The nanobody (VHH) studied here covers a mostly helical surface of a PIN domain-containing protein from the TACK group, where nonpolar and aromatic side chains lie among charged ones. All structures, and all changes in binding, are computed from modelled interfaces rather than measured.

Target sequence: MALRAILDTRFYFSYYSPESRKVADWSRELVHKAVRGELPLASSTVTIAELYATMGRRLGIEAVRMRIASMKASNIGLIPVTEDVASLAGRISLRAPSVPLADALIAATARIHSNGVVVTDDEHFGLIEGIKARWMAKV

Starting nanobody: QVQLQESGGGLVQPGGSLRLSCAASGSISSITDVGWYRQAPGKQRELVAAIFPGGITSYADSVKGRFTISRDNAKNTVYLQMNSLKPEDTAVYYCTALSGRLGVLYWGQGTQVTVSS

Structure prediction before any mutation:
């Protein structure tokens, strides 16, 4: 599957709670392109864990289930943490020790599956070789 | 606060149809996701159908092709059209609405649907 980008967990916070109308319009259009098959997007299964760990504490498990159902309904793929993803994330962590492990796993997924393209405004991704971060921009 | 009120439940024979309605009132401008859950006696609640941002819809596998979720924004009402009903659809159906901004999932009181000969 030729993916255009990996959506960092960070994207979903803005998609579900947009900071502005511009962010709402941009993120909604990105997801609609995925729904229409015009933009092949995915997230790491790490994002599922992060949604439970962050939104679940505040919103409860049922709300997180709705968010995961939304991802699946939007034609956004879910890429498991395979051995080669985990190995690459480990090497990323050795070279950039200040990057959280979850970000390293997401970055590794992008390097293997989306030519390094990650949709995020998280500055940690700028510390990782081979990552092309996109935010409020064409993907 | 958001209040959700379901209506349209009842007793129906297998193969029949029902249309559930959910009227929303209160501070509804922050609602981004609406949906229907159901819970049969002794079972966990399950998400049946939902409408997400941008009008994207989702259905549980067990109801896909038989149930249709829709909304009328002018009336602040969400509908669940349930066709070809089966005994396993018997449950209390709950309307839900999610505010991502406020971090709150709102629930209606539920409406009973019973599918029985």
């Amino acid at each position: 599957m030729a993916l255009r980008a990996i959506l960092d967990t960070r994207f979903y916070f803005s998609y579900y709670s947009p900071e502005s109308r511009k962010v709402a319009d941009w993120s909604r259009e990105l997801v609609h392109k995925a729904v229409r098959g015009e933009l092949p997007l995915a997230s790491s299964t790490v994002t599922i864990a992060e949604l439970y760990a962050t939104m679940g504490r505040r919103l409860g498990i049922e709300a997180v289930r709705m968010r995961i159902a939304s991802m699946k309904a939007s034609n956004i793929g879910l890429i498991p943490v395979t051995e080669d993803v985990a190995s690459l994330a480990g090497r990323i962590s050795l070279r950039a020790p200040s990057v959280p492990l979850a970000d390293a796993l997401i970055a590794a997924t992008a390097r293997i599956h989306s030519n390094g393209v990650v949709v995020t405004d998280d500055e940690h991704f700028g510390l990782i070789e081979g990552i092309k971060a996109r935010w409020m921009a064409k993907v | 606060q958001v209040q959700l009120q379901e209506s349209g439940g009842g007793l129906v024979q297998p193969g029949g149809s029902l249309r559930l309605s959910c009227a929303a009132s209160g501070s509804i401008s922050s609602i981004t996701d609406v949906g229907w859950y159901r819970q049969a006696p002794g079972k966990q609640r399950e998400l049946v159908a939902a409408i997400f941002p941008g009008g994207i819809t989702s259905y549980a596998d067990s109801v896909k092709g038989r149930f249709t979720i829709s909304r009328d924004n002018a009336k602040n009402t969400v509908y669940l059209q349930m066709n070809s009903l089966k005994p396993e659809d018997t449950a209390v159906y709950y309307c839900t609405a999610l505010s991502g901004r406020l971090g709150v999932l709102y629930w209606g009181q539920g409406t009973q649907v019973t599918v029985s000969s």

Residues are numbered sequentially along each chain, not by an antibody scheme. Each step makes one replacement in the parent sequence, meaning the best design so far, and is compared with it.

## Step 1: D33Q

The binder's Asp33, in CDR1, forms a salt bridge with the target's Arg67. With D33Q, predicted affinity falls sharply, and no reliable binding mode emerges. Glutamine is polar but neutral, which suggests that the charge matters.

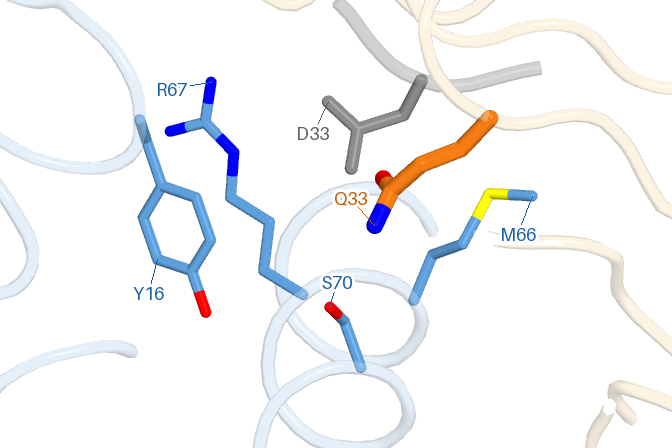
D33Q near target Tyr16, Met66, Arg67 and Ser70, with the old side chain gray, the new one orange and target residues blue. Throughout, dashed lines are the polar contacts of just the one model drawn; the discussion ignores those that don't recur across predictions.

## Step 2: G35H

G35H adds a ring to CDR1 where glycine only grazes the target's Met66. The variant ranks far worse and cannot be placed with confidence. There may be too little room for histidine beside the methionine.

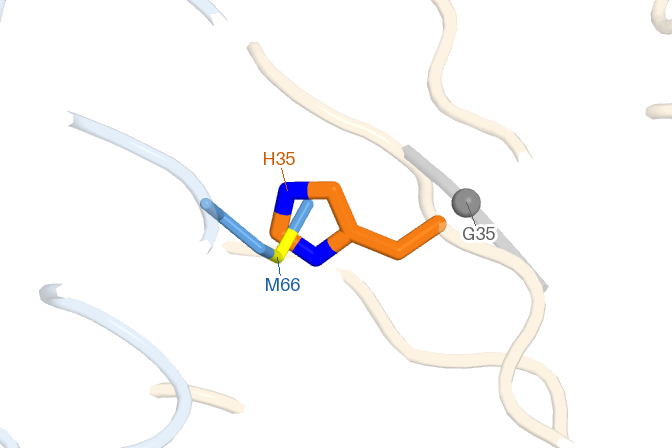
G35H, overlaid on the earlier pose, beside target Met66.

## Step 3: D33W

D33W exchanges the binder's partner for target Arg67 for a large aromatic residue. Predicted binding is much weaker, with no dependable pose. Tryptophan can stack against arginine, but apparently cannot stand in for the charge pair here.

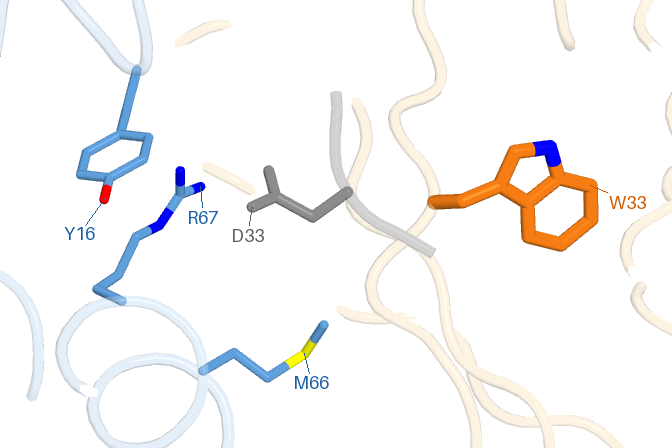
D33W, overlaid on the earlier pose, near target Tyr16, Met66 and Arg67.

## Step 4: F52L

In CDR2, Phe52 rests against the target's Met66, Ala69, Ser70 and Ala73. F52L leaves predicted affinity about level, so the parent sequence stays. Leucine retains only Ser70, and the binder's Ile56 leaves target Val35 and Ala73, while its Gly100 backbone hydrogen bond moves from target Ser17 to Arg58. These contacts do not explain why the losses cost so little.

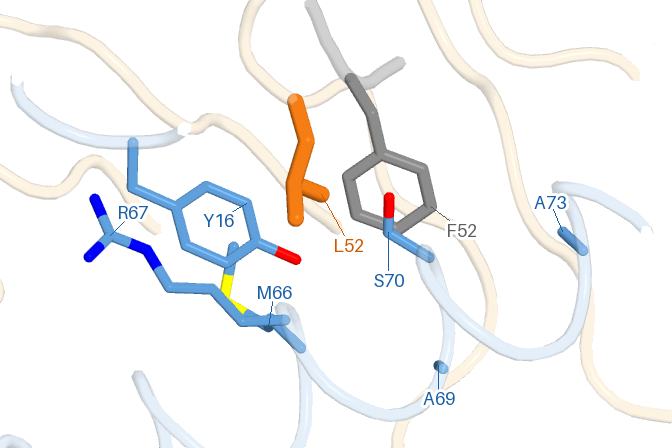
F52L among target Met66, Ala69, Ser70 and Ala73.

## Step 5: F52Y

F52Y adds a hydroxyl to the same ring, which lies along the target from Met66 to Ala73. The design ranks about the same and is not carried forward. Tyrosine keeps target Met66, Ala69 and Ser70 but loses Ala73, and the binder's Tyr37 no longer packs against Met66. The position seems to accept various bulky, largely nonpolar residues.

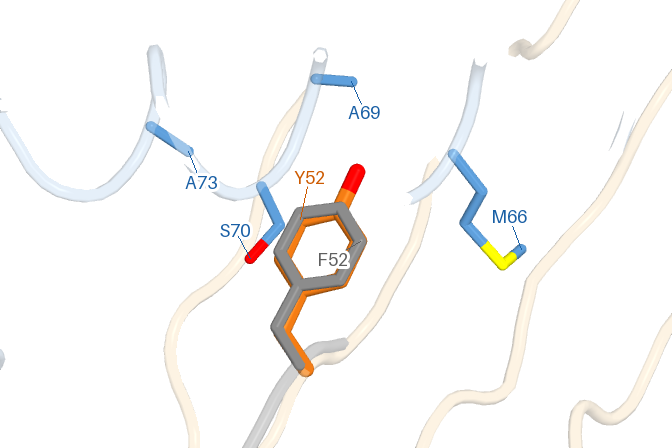
F52Y beside target Met66, Ala69, Ser70 and Ala73.

## Step 6: L98E

Leu98, in CDR3, packs against the target's Ala63 and Arg67, and L98E makes it acidic. This variant underperforms badly in silico, yielding no trustworthy complex. Although an arginine is near, burying a carboxylate in place of nonpolar packing is probably costly.

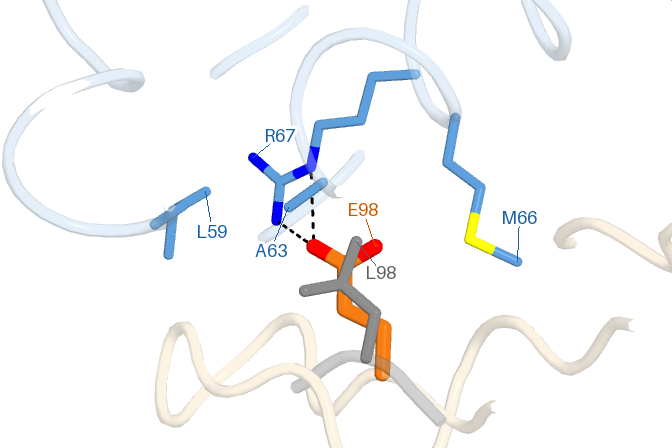
L98E near target Leu59, Ala63, Met66 and Arg67.

## Step 7: D33Y

D33Y puts a phenol in place of the carboxylate that pairs with target Arg67. The result is expected to be a far weaker binder, and its pose is uncertain. As with glutamine, the ability to hydrogen-bond does not seem to make up for the charge.

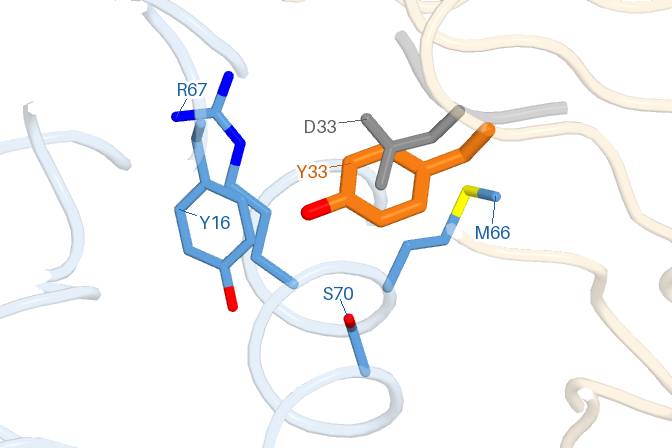
D33Y near target Tyr16, Met66, Arg67 and Ser70.

## Step 8: D33K

D33K reverses the binder's charge at the salt bridge to target Arg67. Predicted affinity falls steeply, again without a credible pose. Lysine may repel the arginine, but the simplest explanation for all the Asp33 variants is the missing negative charge.

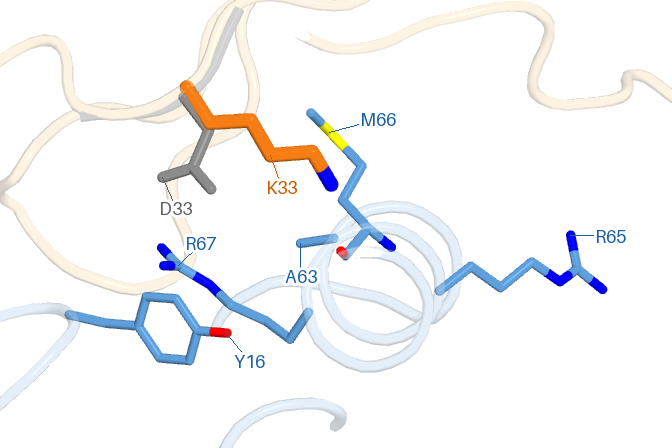
D33K, overlaid on the earlier pose, near target Tyr16, Met66 and Arg67.

## Step 9: G54Q

Gly54, in CDR2, hydrogen-bonds through its backbone to the target's His32. With G54Q, predicted binding is stronger, and the variant becomes the parent sequence. Glutamine both hydrogen-bonds to His32 and packs against it, and the binder's framework Arg45 gains a salt bridge with target Glu62. A long polar side chain probably suits this edge of the site, though the distant charge pair may contribute too.

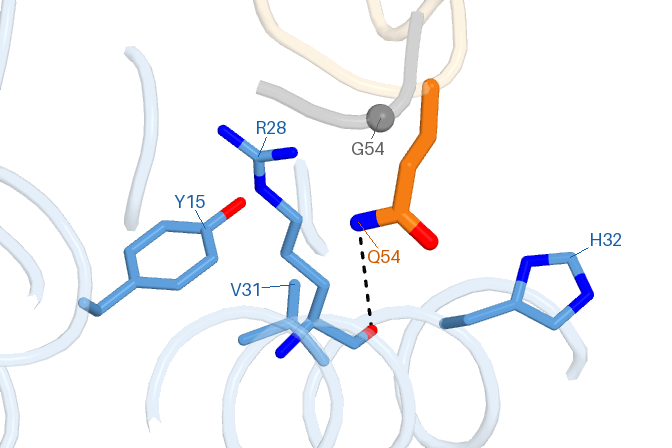
G54Q among target Tyr15, Arg28, Val31 and His32.

## Step 10: S58I

The binder's Ser58, in CDR2, makes only marginal contact with target Ala69 and Ala73. After S58I, the design ranks far worse. Isoleucine packs against Ala69, Ser70 and Ala73, but the binder shifts. Its Leu98 reaches target Leu59 and its Asp33 regains the Arg67 salt bridge, which had lapsed in the parent sequence's model. However, binder Tyr37 and Arg45 lose their polar bonds to target Glu62, and Phe52 leaves target Ala69. The branched side chain appears to pry the binder out of position.

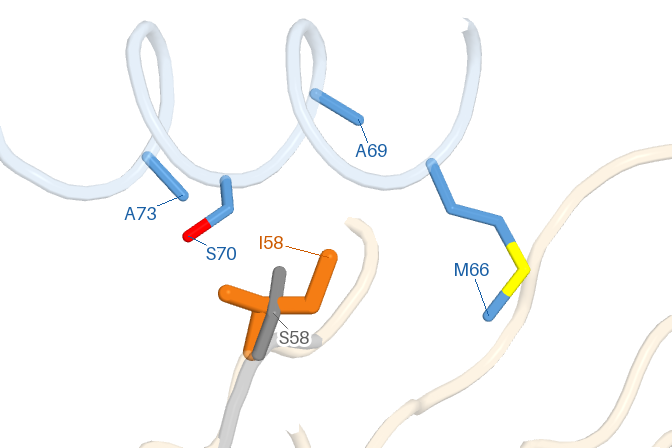
S58I beside target Met66, Ala69, Ser70 and Ala73, with the old binder overlaid on the new pose.

## Step 11: S58A

S58A removes the hydroxyl from the serine that brushes target Ala69 and Ala73. Predicted affinity is essentially unchanged, and serine is retained. Alanine packs against Ala69, suggesting that small size matters more here than polarity.

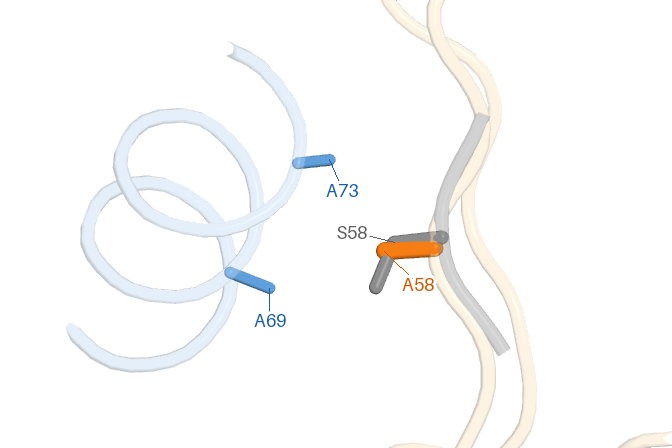
S58A facing target Ala69 and Ala73.

## Step 12: G100Q

In CDR3, the backbone of Gly100 hydrogen-bonds to the target's Ser17. G100Q outperforms the parent sequence in silico and is carried forward. Glutamine packs against target Tyr16, hydrogen-bonds to Arg67 and bonds through its backbone to Arg58.

Elsewhere in the binder, the Arg101 backbone also bonds to target Arg58, Asp33 recovers its salt bridge, and Gln54 trades target His32 for a hydrogen bond to Tyr15. A neutral amide plausibly suits a space bordered by aromatic and basic residues, although the gain may be spread across these rearrangements.

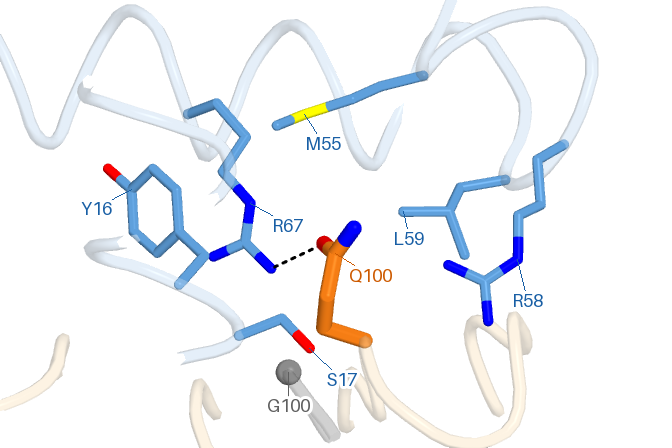
G100Q among target Tyr16, Ser17, Arg58 and Arg67.

## Step 13: S58R

S58R places a long, charged residue where the binder's serine just reaches target Ala69 and Ala73. Predicted binding is far weaker, and no convincing pose is found. Together with the isoleucine and alanine results, this points to limited space, and the target's nearby Lys72 may add repulsion.

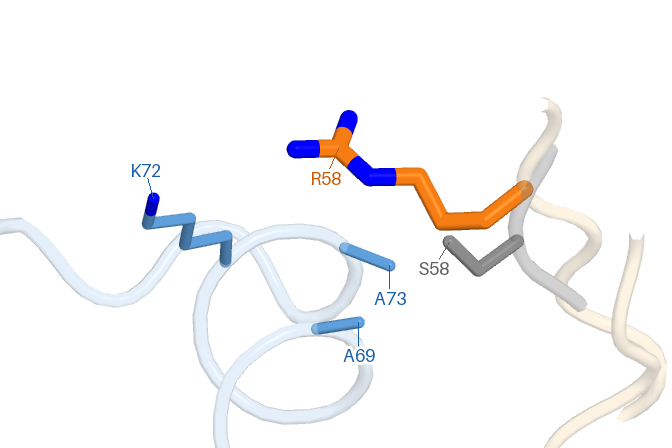
S58R near target Ala69, Lys72 and Ala73.

## Step 14: G103W

Gly103, in CDR3, scarcely meets the target's Arg58 and Leu59. Predicted affinity rises with G103W, which joins the parent sequence. The indole packs against target Phe13, Thr54, Met55, Arg58 and Leu59. The binder's Pro53 and Gln100 also gain packing with target Tyr16 and Ser17, respectively, while Arg101 loses its backbone bond. Tryptophan likely covers a largely hydrophobic patch that glycine left open.

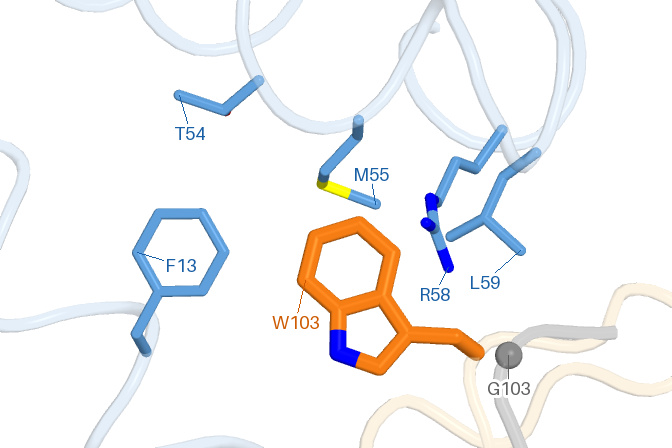
G103W against target Phe13, Thr54, Met55, Arg58 and Leu59.

## Step 15: T32R

The binder's Thr32, in CDR1, lightly contacts target Tyr16 and Arg67. T32R is expected to be a weaker binder and is set aside. Arginine hydrogen-bonds to the backbone of target Tyr15 but comes close to the like charge of Arg28. The binder's Gln54 leaves Tyr15 and Arg28 for target His32, and Pro53 loses target Tyr16. Repulsion and disturbed CDR2 contacts probably outweigh the new bond.

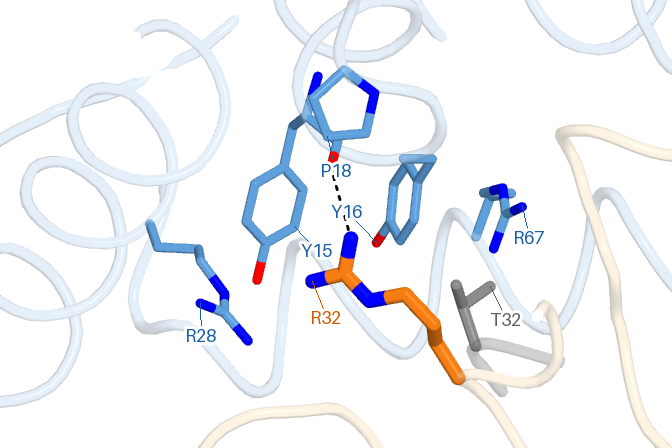
T32R near target Tyr15, Tyr16, Arg28 and Arg67.

## Step 16: T96R

At the base of CDR3, Thr96 has only glancing contact with target Met66. T96R ranks far worse, with no well-defined complex. As with G35H, added bulk beside this methionine may obstruct the fit, and burying a charge could compound the problem.

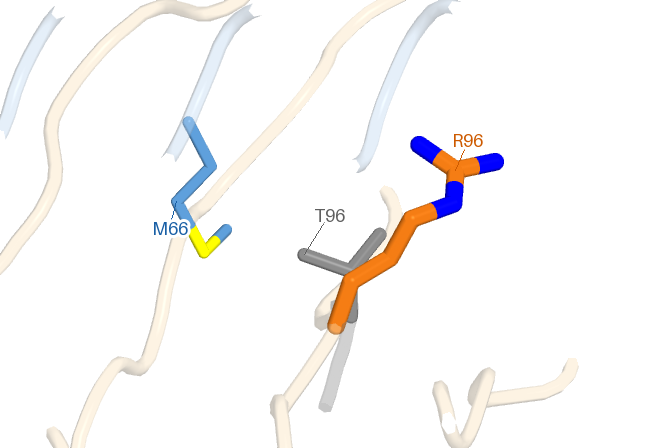
T96R beside target Met66.

## The resulting design and its interface

The best design carries G54Q, G100Q and G103W. It ranks far better than the starting nanobody, and its interface is predicted with confidence.

Final sequence: QVQLQESGGGLVQPGGSLRLSCAASGSISSITDVGWYRQAPGKQRELVAAIFPQGITSYADSVKGRFTISRDNAKNTVYLQMNSLKPEDTAVYYCTALSQRLWVLYWGQGTQVTVSS

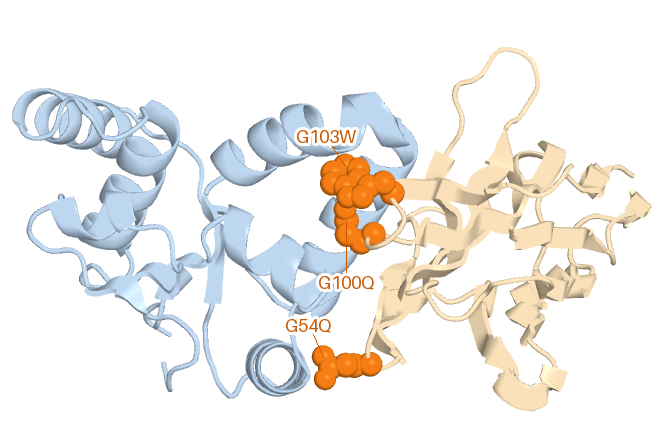
The whole final complex, with the target pale blue, the binder pale orange and side chains that differ from the start as orange spheres.

The predictions favor a binder that lies close along the target helix bearing Glu62, Met66 and Arg67. They favor aspartate at binder position 33 to pair with Arg67, with nonpolar Leu98 packing alongside. On the binder, Tyr37, Arg45, Leu105 and Trp107 surround target Glu62, Leu47 meets Met66, and Ile56 covers Val35 and Ala73, though none of these binder residues is varied here. Position 52 accepts phenylalanine, tyrosine or leucine.

The predicted gains come from giving side chains to certain binder glycines. Glutamine at 54 ends up hydrogen-bonded to target Tyr15 and the Arg28 backbone, glutamine at 100 reaches target Phe13, Tyr16, Ser17 and Arg67, and tryptophan at 103 covers the patch around target Phe13, Met55 and Leu59.

A light contact does not always mean spare room, however. The predictions favor keeping binder positions 35 and 96 small beside Met66, and position 58 as small as serine or alanine. They disfavor removing the negative charge at 33, adding one at 98, or bringing a positive charge toward target Arg28 from position 32.